The target is an antitoxin VbhA family protein from Paenibacillus, and the sequence used here may be only one domain of it. Antitoxins of this family are known for holding Fic-type toxins in check.

Target sequence: MMGNHFEEMEKKRLEQNRKKQQDKETDAVRAVNNAKASLEIDGMKVSEETEAIMLKYAKGELTEQQVLELIKPKPGKTD

The binder is an antibody Fv, a VH paired with a VL. Residues are numbered sequentially along each chain, not by an antibody scheme.

Starting VH and VL: VH: EVQLLESGGGLEQPGGSLRLSCVVSGFSITSVSMNWVRQAPGKGLEWVAIISKDGSKKYHADSVKGRFTISRDDSKNTLFLQMNNLRAEDTAVYYCTTTLRTVGKTAFNFWGQGTLVTVSS VL: DIVMTQSPLSLPVSPGEPASISCRSTQSLQIIIMNLLDWYLQKPGQSPQLLIYLASKRYSGVPDRFSGSGSGTYFTLKISRVEAEDFGVYYCVQTFNPQRTFGQGTKLEIK

Predicted structure:
Amino acid sequence: MMGNHFEEMEKKRLEQNRKKQQDKETDAVRAVNNAKASLEIDGMKVSEETEAIMLKYAKGELTEQQVLELIKPKPGKTD
Amino acid sequence: EVQLLESGGGLEQPGGSLRLSCVVSGFSITSVSMNWVRQAPGKGLEWVAIISKDGSKKYHADSVKGRFTISRDDSKNTLFLQMNNLRAEDTAVYYCTTTLRTVGKTAFNFWGQGTLVTVSS
Amino acid sequence: DIVMTQSPLSLPVSPGEPASISCRSTQSLQIIIMNLLDWYLQKPGQSPQLLIYLASKRYSGVPDRFSGSGSGTYFTLKISRVEAEDFGVYYCVQTFNPQRTFGQGTKLEIK
């Protein structure tokens, strides 16, 4: 009885966490699409690489410091 | 000298139409995205519409979508707002304004003086 | 739509006093390191004028007593010493979406 009640509470918690993650990802895609459109209406181009970084950041997969490192100009690379 | 001059406001009945104009001098309207922003008497600012600097993209507030259309005539350096099926809640001063734009490192933003639209039966 | 909520809606101050106005958004306005939020002042009988862009950058000609700060969903405009020409209504606006939205305004008025 006690273990069955605990199991039901844990199942509900896991279901809420899954929905929260799906909502985050949907929100992140929508936010990046809107921000891209807003930046482009101001005359800025958003590359596919930049858009991918924006999406990872909006999903919480990158920290601000990680993003700064990814957008830094790369020294010494020439053709 | 930069100037944005709105005109075409006036008194109209619900269901009527008006066309607002914004004549721009001092810069080309193709160099920056342009907006209409309105302010009902005694109320705050409400964004209405934006047109991109190349004219290819237009966005409208949900409150006016399907009734108002932003446009421009590049040869006359003039921004327009076609306002159809007017409602009492459209009563406001209408401003034309730029988005924020950088020229090199210098940002600029300009507003017109506004034109009053009154919609009443 | 992104809803912008300002606080307070009315702020009585005397000249020489500091002032602080806040703006909250229903979603983050941050793209990478930029925060797509601007501040405007509308003085009595005038068109709005830009004060701060990208949350913290002062527009040309704006005195350094004005500063903007914040990120994500919470932003603050501060005036270190209010002067007579600072009275009017202050608005924040998000530029994160092509569909811009303003806050309700904060009336800075003489105490």

The site is mostly helical and largely greasy. One stretch runs from A31 to D42 of the target, the G43 and M44 loop follows, and the rest comes from I53, M54, Y57, E64, V67, L68 and I71. Polar N34 and S38 and acidic E40 and D42 interrupt the nonpolar surface. In the starting design, VL covered most of this, with I31, I32, I33, M34, L36 and F96 against nonpolar residues and N97, P98 and R100 around N34, S38 and D42. VH worked mainly around I41, with K57 paired to E40 and T99 bonded to D42. Structures and rankings alike were computed, not measured, so any predicted effect on binding may prove mistaken. The parent is always the best-ranked design so far.

The first variant carried the mutation S to Y at position 52 of VH, and it ranked lower than the parent. S52 sits in CDR-H2, where its small side chain rested on target I41. The model could not place Y52 reliably, and that contact was lost. The likely reason is size: a bulky aromatic ring had to fit where a very small residue had been. The parent stayed as it was.

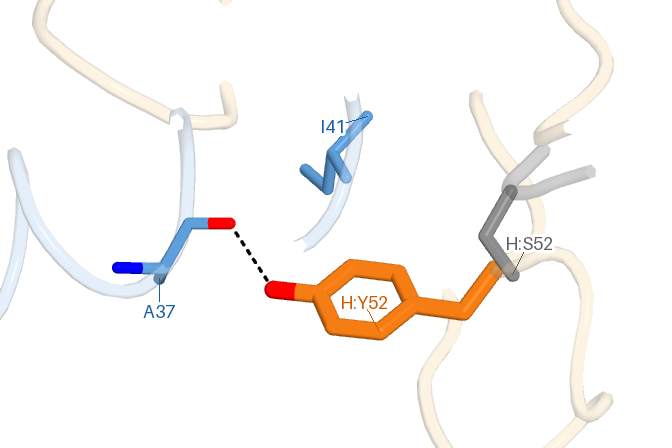
VH S52Y in CDR-H2, with the old side chain in gray, the new one in orange and target residues A37 and I41 in blue. Each close-up shows one of several predicted models, with close polar atoms joined by dashes; the description keeps to bonds found in a majority of the models.

Next came Y to F at position 59 of VH together with T to R at position 95 of VL; the pair ranked level with the parent. F59 kept the contact with I41 that Y59 had made, so the lost hydroxyl left no visible gap. In CDR-L3, the backbone of residue 95 still hydrogen-bonded to S38, while the new arginine added a salt bridge with D42. VL R100 already paired with that aspartate, which may be why a second positive charge brought no visible gain. The parent was kept.

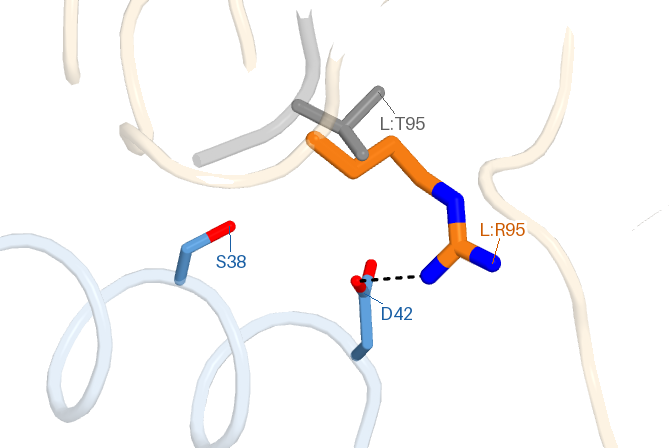
VL T95R in CDR-L3, shown with target residues S38 and D42.

P to N at position 98 of VL was tried alone, and the variant ranked lower. P98, in CDR-L3, had lain against N34, A37 and S38 of the target. N98 had no dependable placement, and none of those contacts could be counted on. Asparagine is polar, so it was probably a poorer match for the nonpolar part of this patch. The parent did not change.

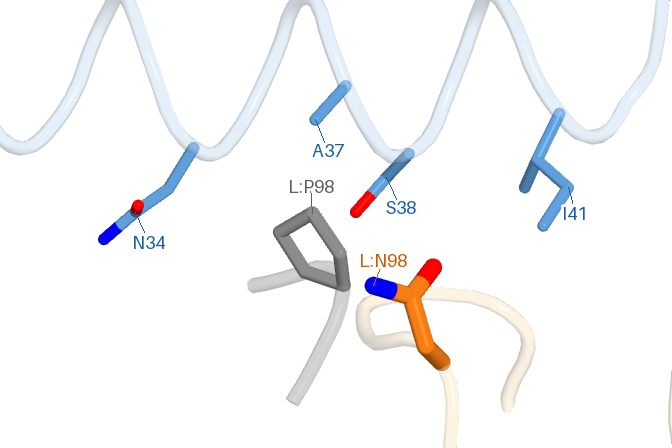
VL P98N in CDR-L3, with target residues N34, A37, S38 and I41.

Two CDR-L3 mutations were then combined, N to R at position 97 and R to H at position 100, both in VL. This variant ranked lower as well. N97 had hydrogen-bonded to N34 and rested on it; R100 had bonded to S38 and formed a salt bridge with D42. Neither replacement was placed with confidence. Histidine carries positive charge less reliably than arginine, so a weaker answer to D42 may have contributed, but the two mutations were never separated. The parent was retained.

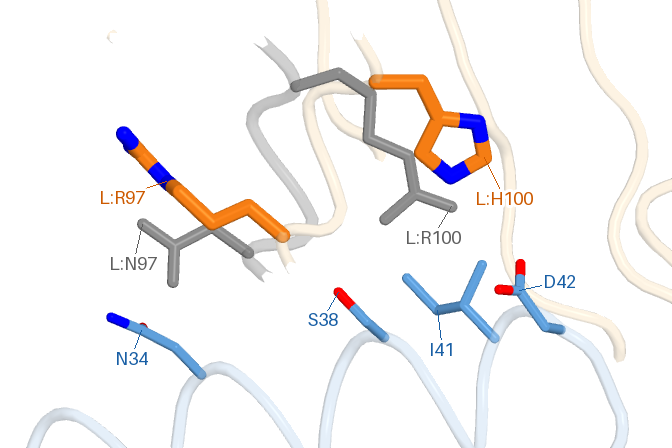
VL N97R and R100H in CDR-L3, around target residues N34, S38, I41 and D42.

K to D at position 57 of VL reversed a charge in CDR-L2, and the variant ranked level with the parent. Neither the lysine nor the aspartate had a lasting contact with the target. The side chain was probably too remote for its charge to matter much. The parent carried on unchanged.

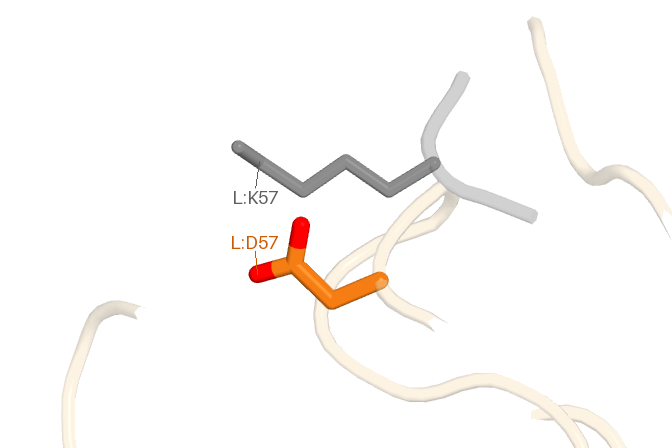
VL K57D in CDR-L2, where no target residue is close enough to be drawn.

With I to V at position 33 of VL, a small trim in CDR-L1, the variant held level. I33 had sat against L68; V33 kept that contact and also touched I71. On the VH side, S52 lost its contact with I41. Valine is slightly smaller but still nonpolar, which probably explains why the greasy surface accepted it. The parent remained in place.

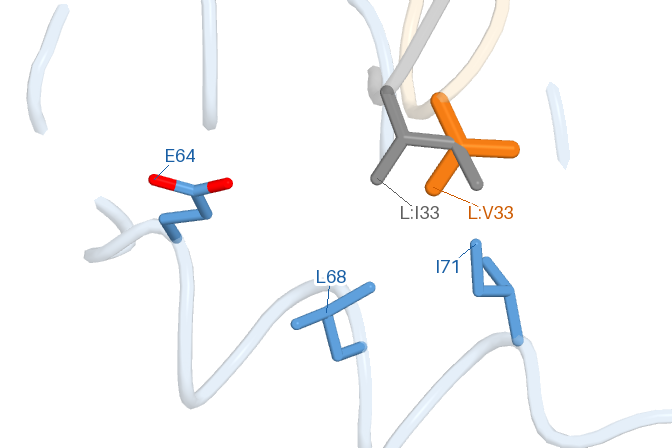
VL I33V in CDR-L1, beside target residues E64, L68 and I71.

Two acids entered VH together, S to D at position 33 and K to E at position 57, and the variant ranked lower. The side chain of S33, in CDR-H1, had hydrogen-bonded to the backbone of I41 and rested on that residue, while K57 in CDR-H2 had paired with E40. Neither new side chain settled into a trustworthy position. Adding negative charge near E40 and D42 probably caused repulsion, though the share of each mutation is unknown. The parent was not replaced.

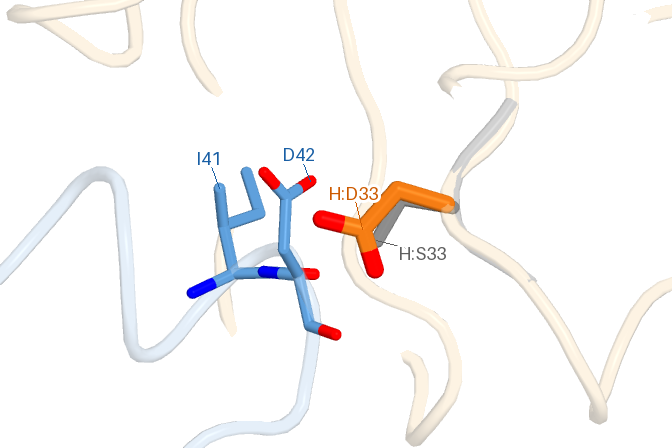
VH S33D in CDR-H1, laid onto the earlier design's pose, with target residues I41 and D42.

K to N at position 57 of VH was paired with I to Y at position 32 of VL, and the result ranked level. N57 gave up the salt bridge with E40 and found no stable contact in its place. In CDR-L1, I32 had touched M54, V67 and I71; Y32 kept all three and added T50 and Y57. The larger aromatic surface may have offset the lost charge pair, but the combination cannot show that. The parent stayed.

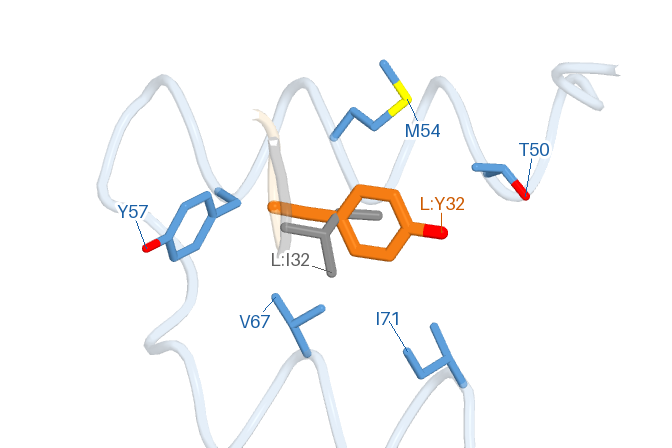
VL I32Y in CDR-L1, with target residues T50, M54, Y57, V67 and I71.

The next variant joined T to D at position 102 of VH with I to D at position 33 of VL. It, too, ranked level with the parent. T102, in CDR-H3, had made no lasting contact, and D102 only grazed D42, G43 and M44. D33 exchanged the isoleucine's contact with L68 for one with I71, and VH S52 again came away from I41. An acid on such a nonpolar surface would normally be expected to cost something, and the contacts do not explain why the ranking held. The parent was unchanged.

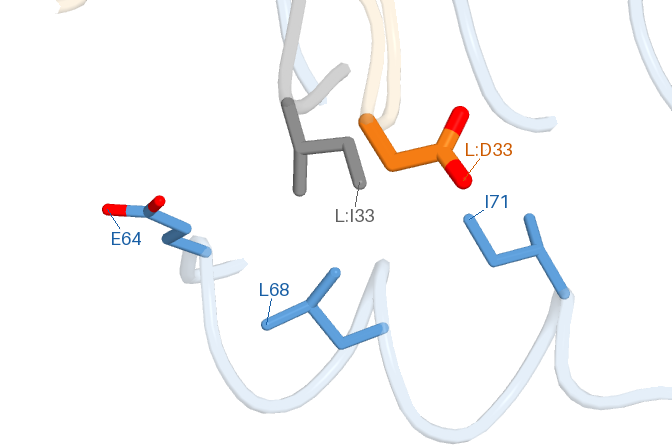
VL I33D in CDR-L1, near target residues E64, L68 and I71.

Position 98 of VL was revisited with P to V, and this variant ranked level. V98 kept the contacts with A37 and S38, gave up N34 and gained I41. Neighboring N97 no longer rested on N34. Like proline, valine is compact and nonpolar, which probably let it serve here where asparagine had not. The parent was kept.

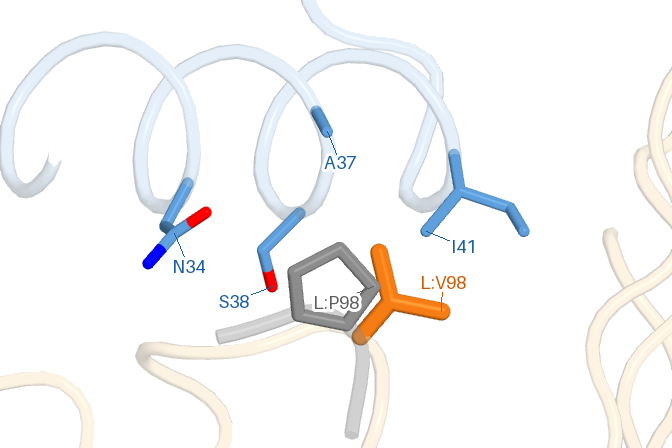
VL P98V in CDR-L3, with target residues N34, A37, S38 and I41.

I to M at position 32 of VL ranked higher than the parent. M32 kept the isoleucine's contacts with M54, V67 and I71 and added I53, while its backbone hydrogen-bonded to Y57. The longer nonpolar side chain probably covered more of this greasy surface. The variant became the new parent, so M32 was carried forward.

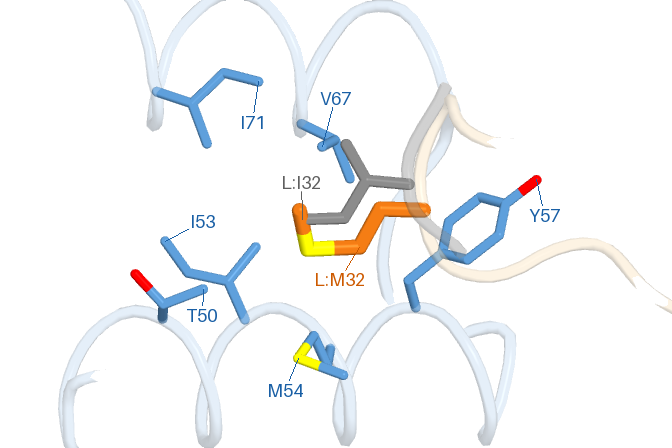
VL I32M in CDR-L1, among target residues T50, I53, M54, Y57, V67 and I71.

In CDR-H3, L to D at position 100 of VH ranked higher than the M32 parent. L100 had only brushed D42, and D100 did little more, grazing D42 and G43. The larger change was next door: VH R101 gained a salt bridge with D42 and a backbone-to-backbone hydrogen bond with it. That new pairing of opposite charges probably outweighed having another acid nearby. This variant became the parent, carrying both D100 and M32.

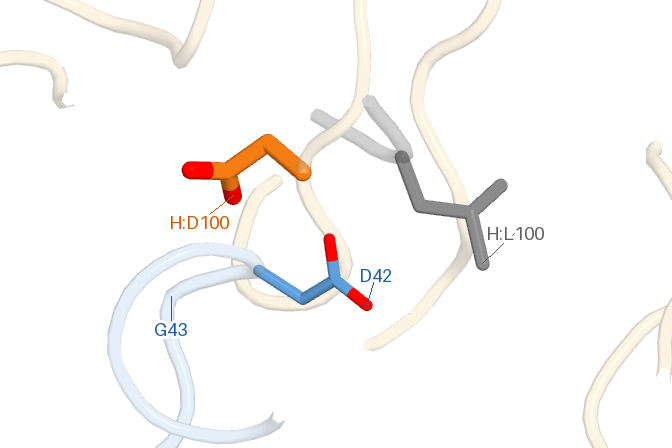
VH L100D in CDR-H3, with the old binder laid onto the new pose and target residues D42 and G43 shown.

L to V at position 54 of VL, in CDR-L2, left the ranking level. L54 had rested on M44, and the shorter V54 made no lasting contact with the target. VH R101 meanwhile came to rest on D42 as well. The M44 contact was probably a minor one, since losing it did not lower the ranking. The parent was not updated.

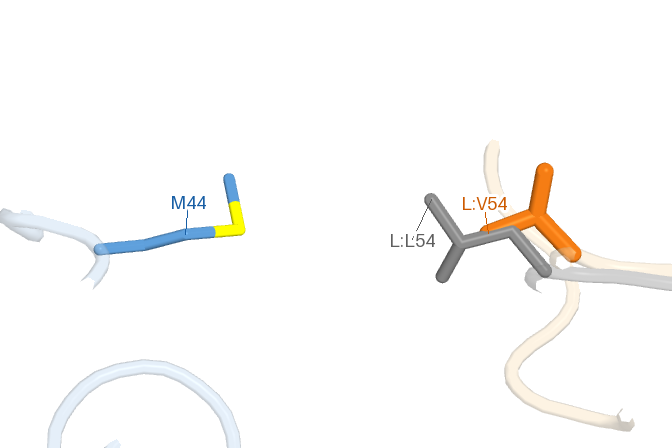
VL L54V in CDR-L2, with target residue M44.

P to Y at position 98 of VL ranked far lower than the parent. Y98 only skimmed N34 and S38, contact with A37 was gone, and N97 lost its hydrogen bond to N34. The ring was probably too large for a place that had accepted proline and valine. The parent stood.

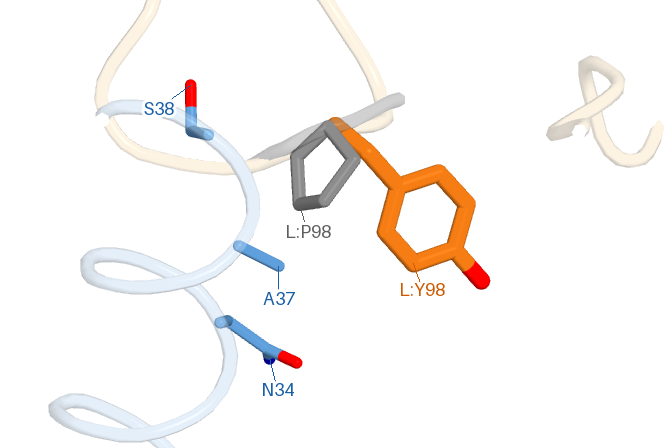
VL P98Y in CDR-L3, beside target residues N34, A37 and S38.

T to P at position 106 of VH was combined with M to T at position 32 of VL, and the variant ranked higher. Neither T106 nor P106 made a lasting contact with the target. M32 had touched T50, I53, M54, V67 and I71; the smaller T32 kept M54 and V67 and met Y57, while VL Q30 also came to rest on Y57. The contacts do not clearly explain the gain, and it cannot be assigned to either mutation. Both were carried into the new parent, alongside D100.

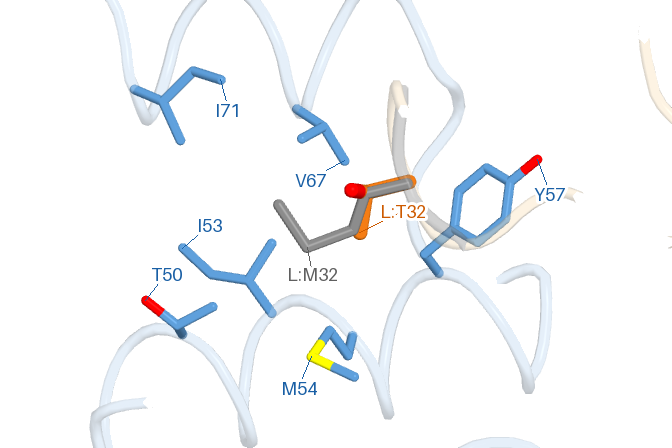
VL M32T in CDR-L1, with target residues T50, I53, M54, Y57, V67 and I71.

I to A at position 51 of VH, in CDR-H2, ranked level with this parent. I51 had barely reached I41, and A51 lost even that, while VH K57 regained its salt bridge with E40. Shortening a side chain that contributed so little probably had little to disturb. The parent was left as it was.

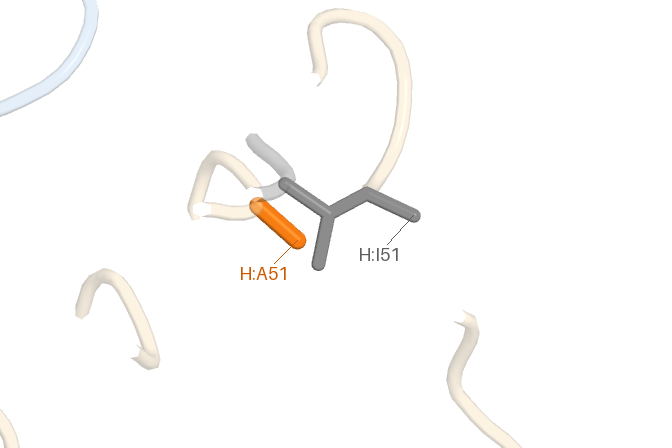
VH I51A in CDR-H2, where no target residue is close enough to be drawn.

The best design overall was therefore the parent carrying L100D and T106P in VH and I32T in VL. It ranked far higher than the starting design, and its interface was predicted with moderate confidence.

Final VH and VL: VH: EVQLLESGGGLEQPGGSLRLSCVVSGFSITSVSMNWVRQAPGKGLEWVAIISKDGSKKYHADSVKGRFTISRDDSKNTLFLQMNNLRAEDTAVYYCTTTDRTVGKPAFNFWGQGTLVTVSS VL: DIVMTQSPLSLPVSPGEPASISCRSTQSLQITIMNLLDWYLQKPGQSPQLLIYLASKRYSGVPDRFSGSGSGTYFTLKISRVEAEDFGVYYCVQTFNPQRTFGQGTKLEIK

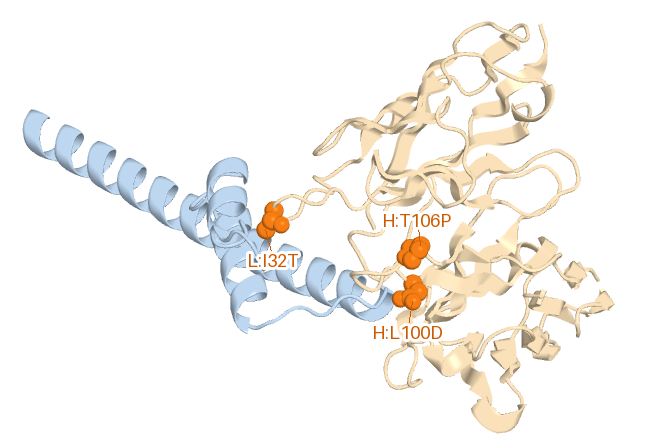
The whole final complex, with the target in pale blue, the binder in pale orange and the side chains that differ from the start as orange spheres.

For this target, the predictions favored a VL that covers the nonpolar helical surface and a VH that keeps close to I41 and D42. In the final model, VL I31, T32, I33, M34, L36 and F96 supplied most of the greasy contact, and Q30 reached Y57 and E64. Position 32 of VL accepted more than one kind of side chain: methionine ranked higher on its own, and threonine did so together with T106P, so bulk alone is not the rule.

Position 98 of VL gave the clearest lesson: it favored a compact, nonpolar residue, with proline or valine suitable and asparagine or tyrosine best avoided. Beside it, N97 and R100 look worth keeping for N34, S38 and D42, although they were only changed together. At VH position 52, a small side chain was preferred to tyrosine.

Charge also matters around E40 and D42. A positive side chain there has a natural partner, as R101 of VH showed once D100 was beside it, but adding more did not always help. Acids at VH positions 33 and 57 are best avoided as a pair. D100 shows that an acid near this edge is not always harmful. Some positions were forgiving: VL I33 accepted valine, VL L54 could be shortened, and VH I51 could be cut to alanine without a change in predicted ranking.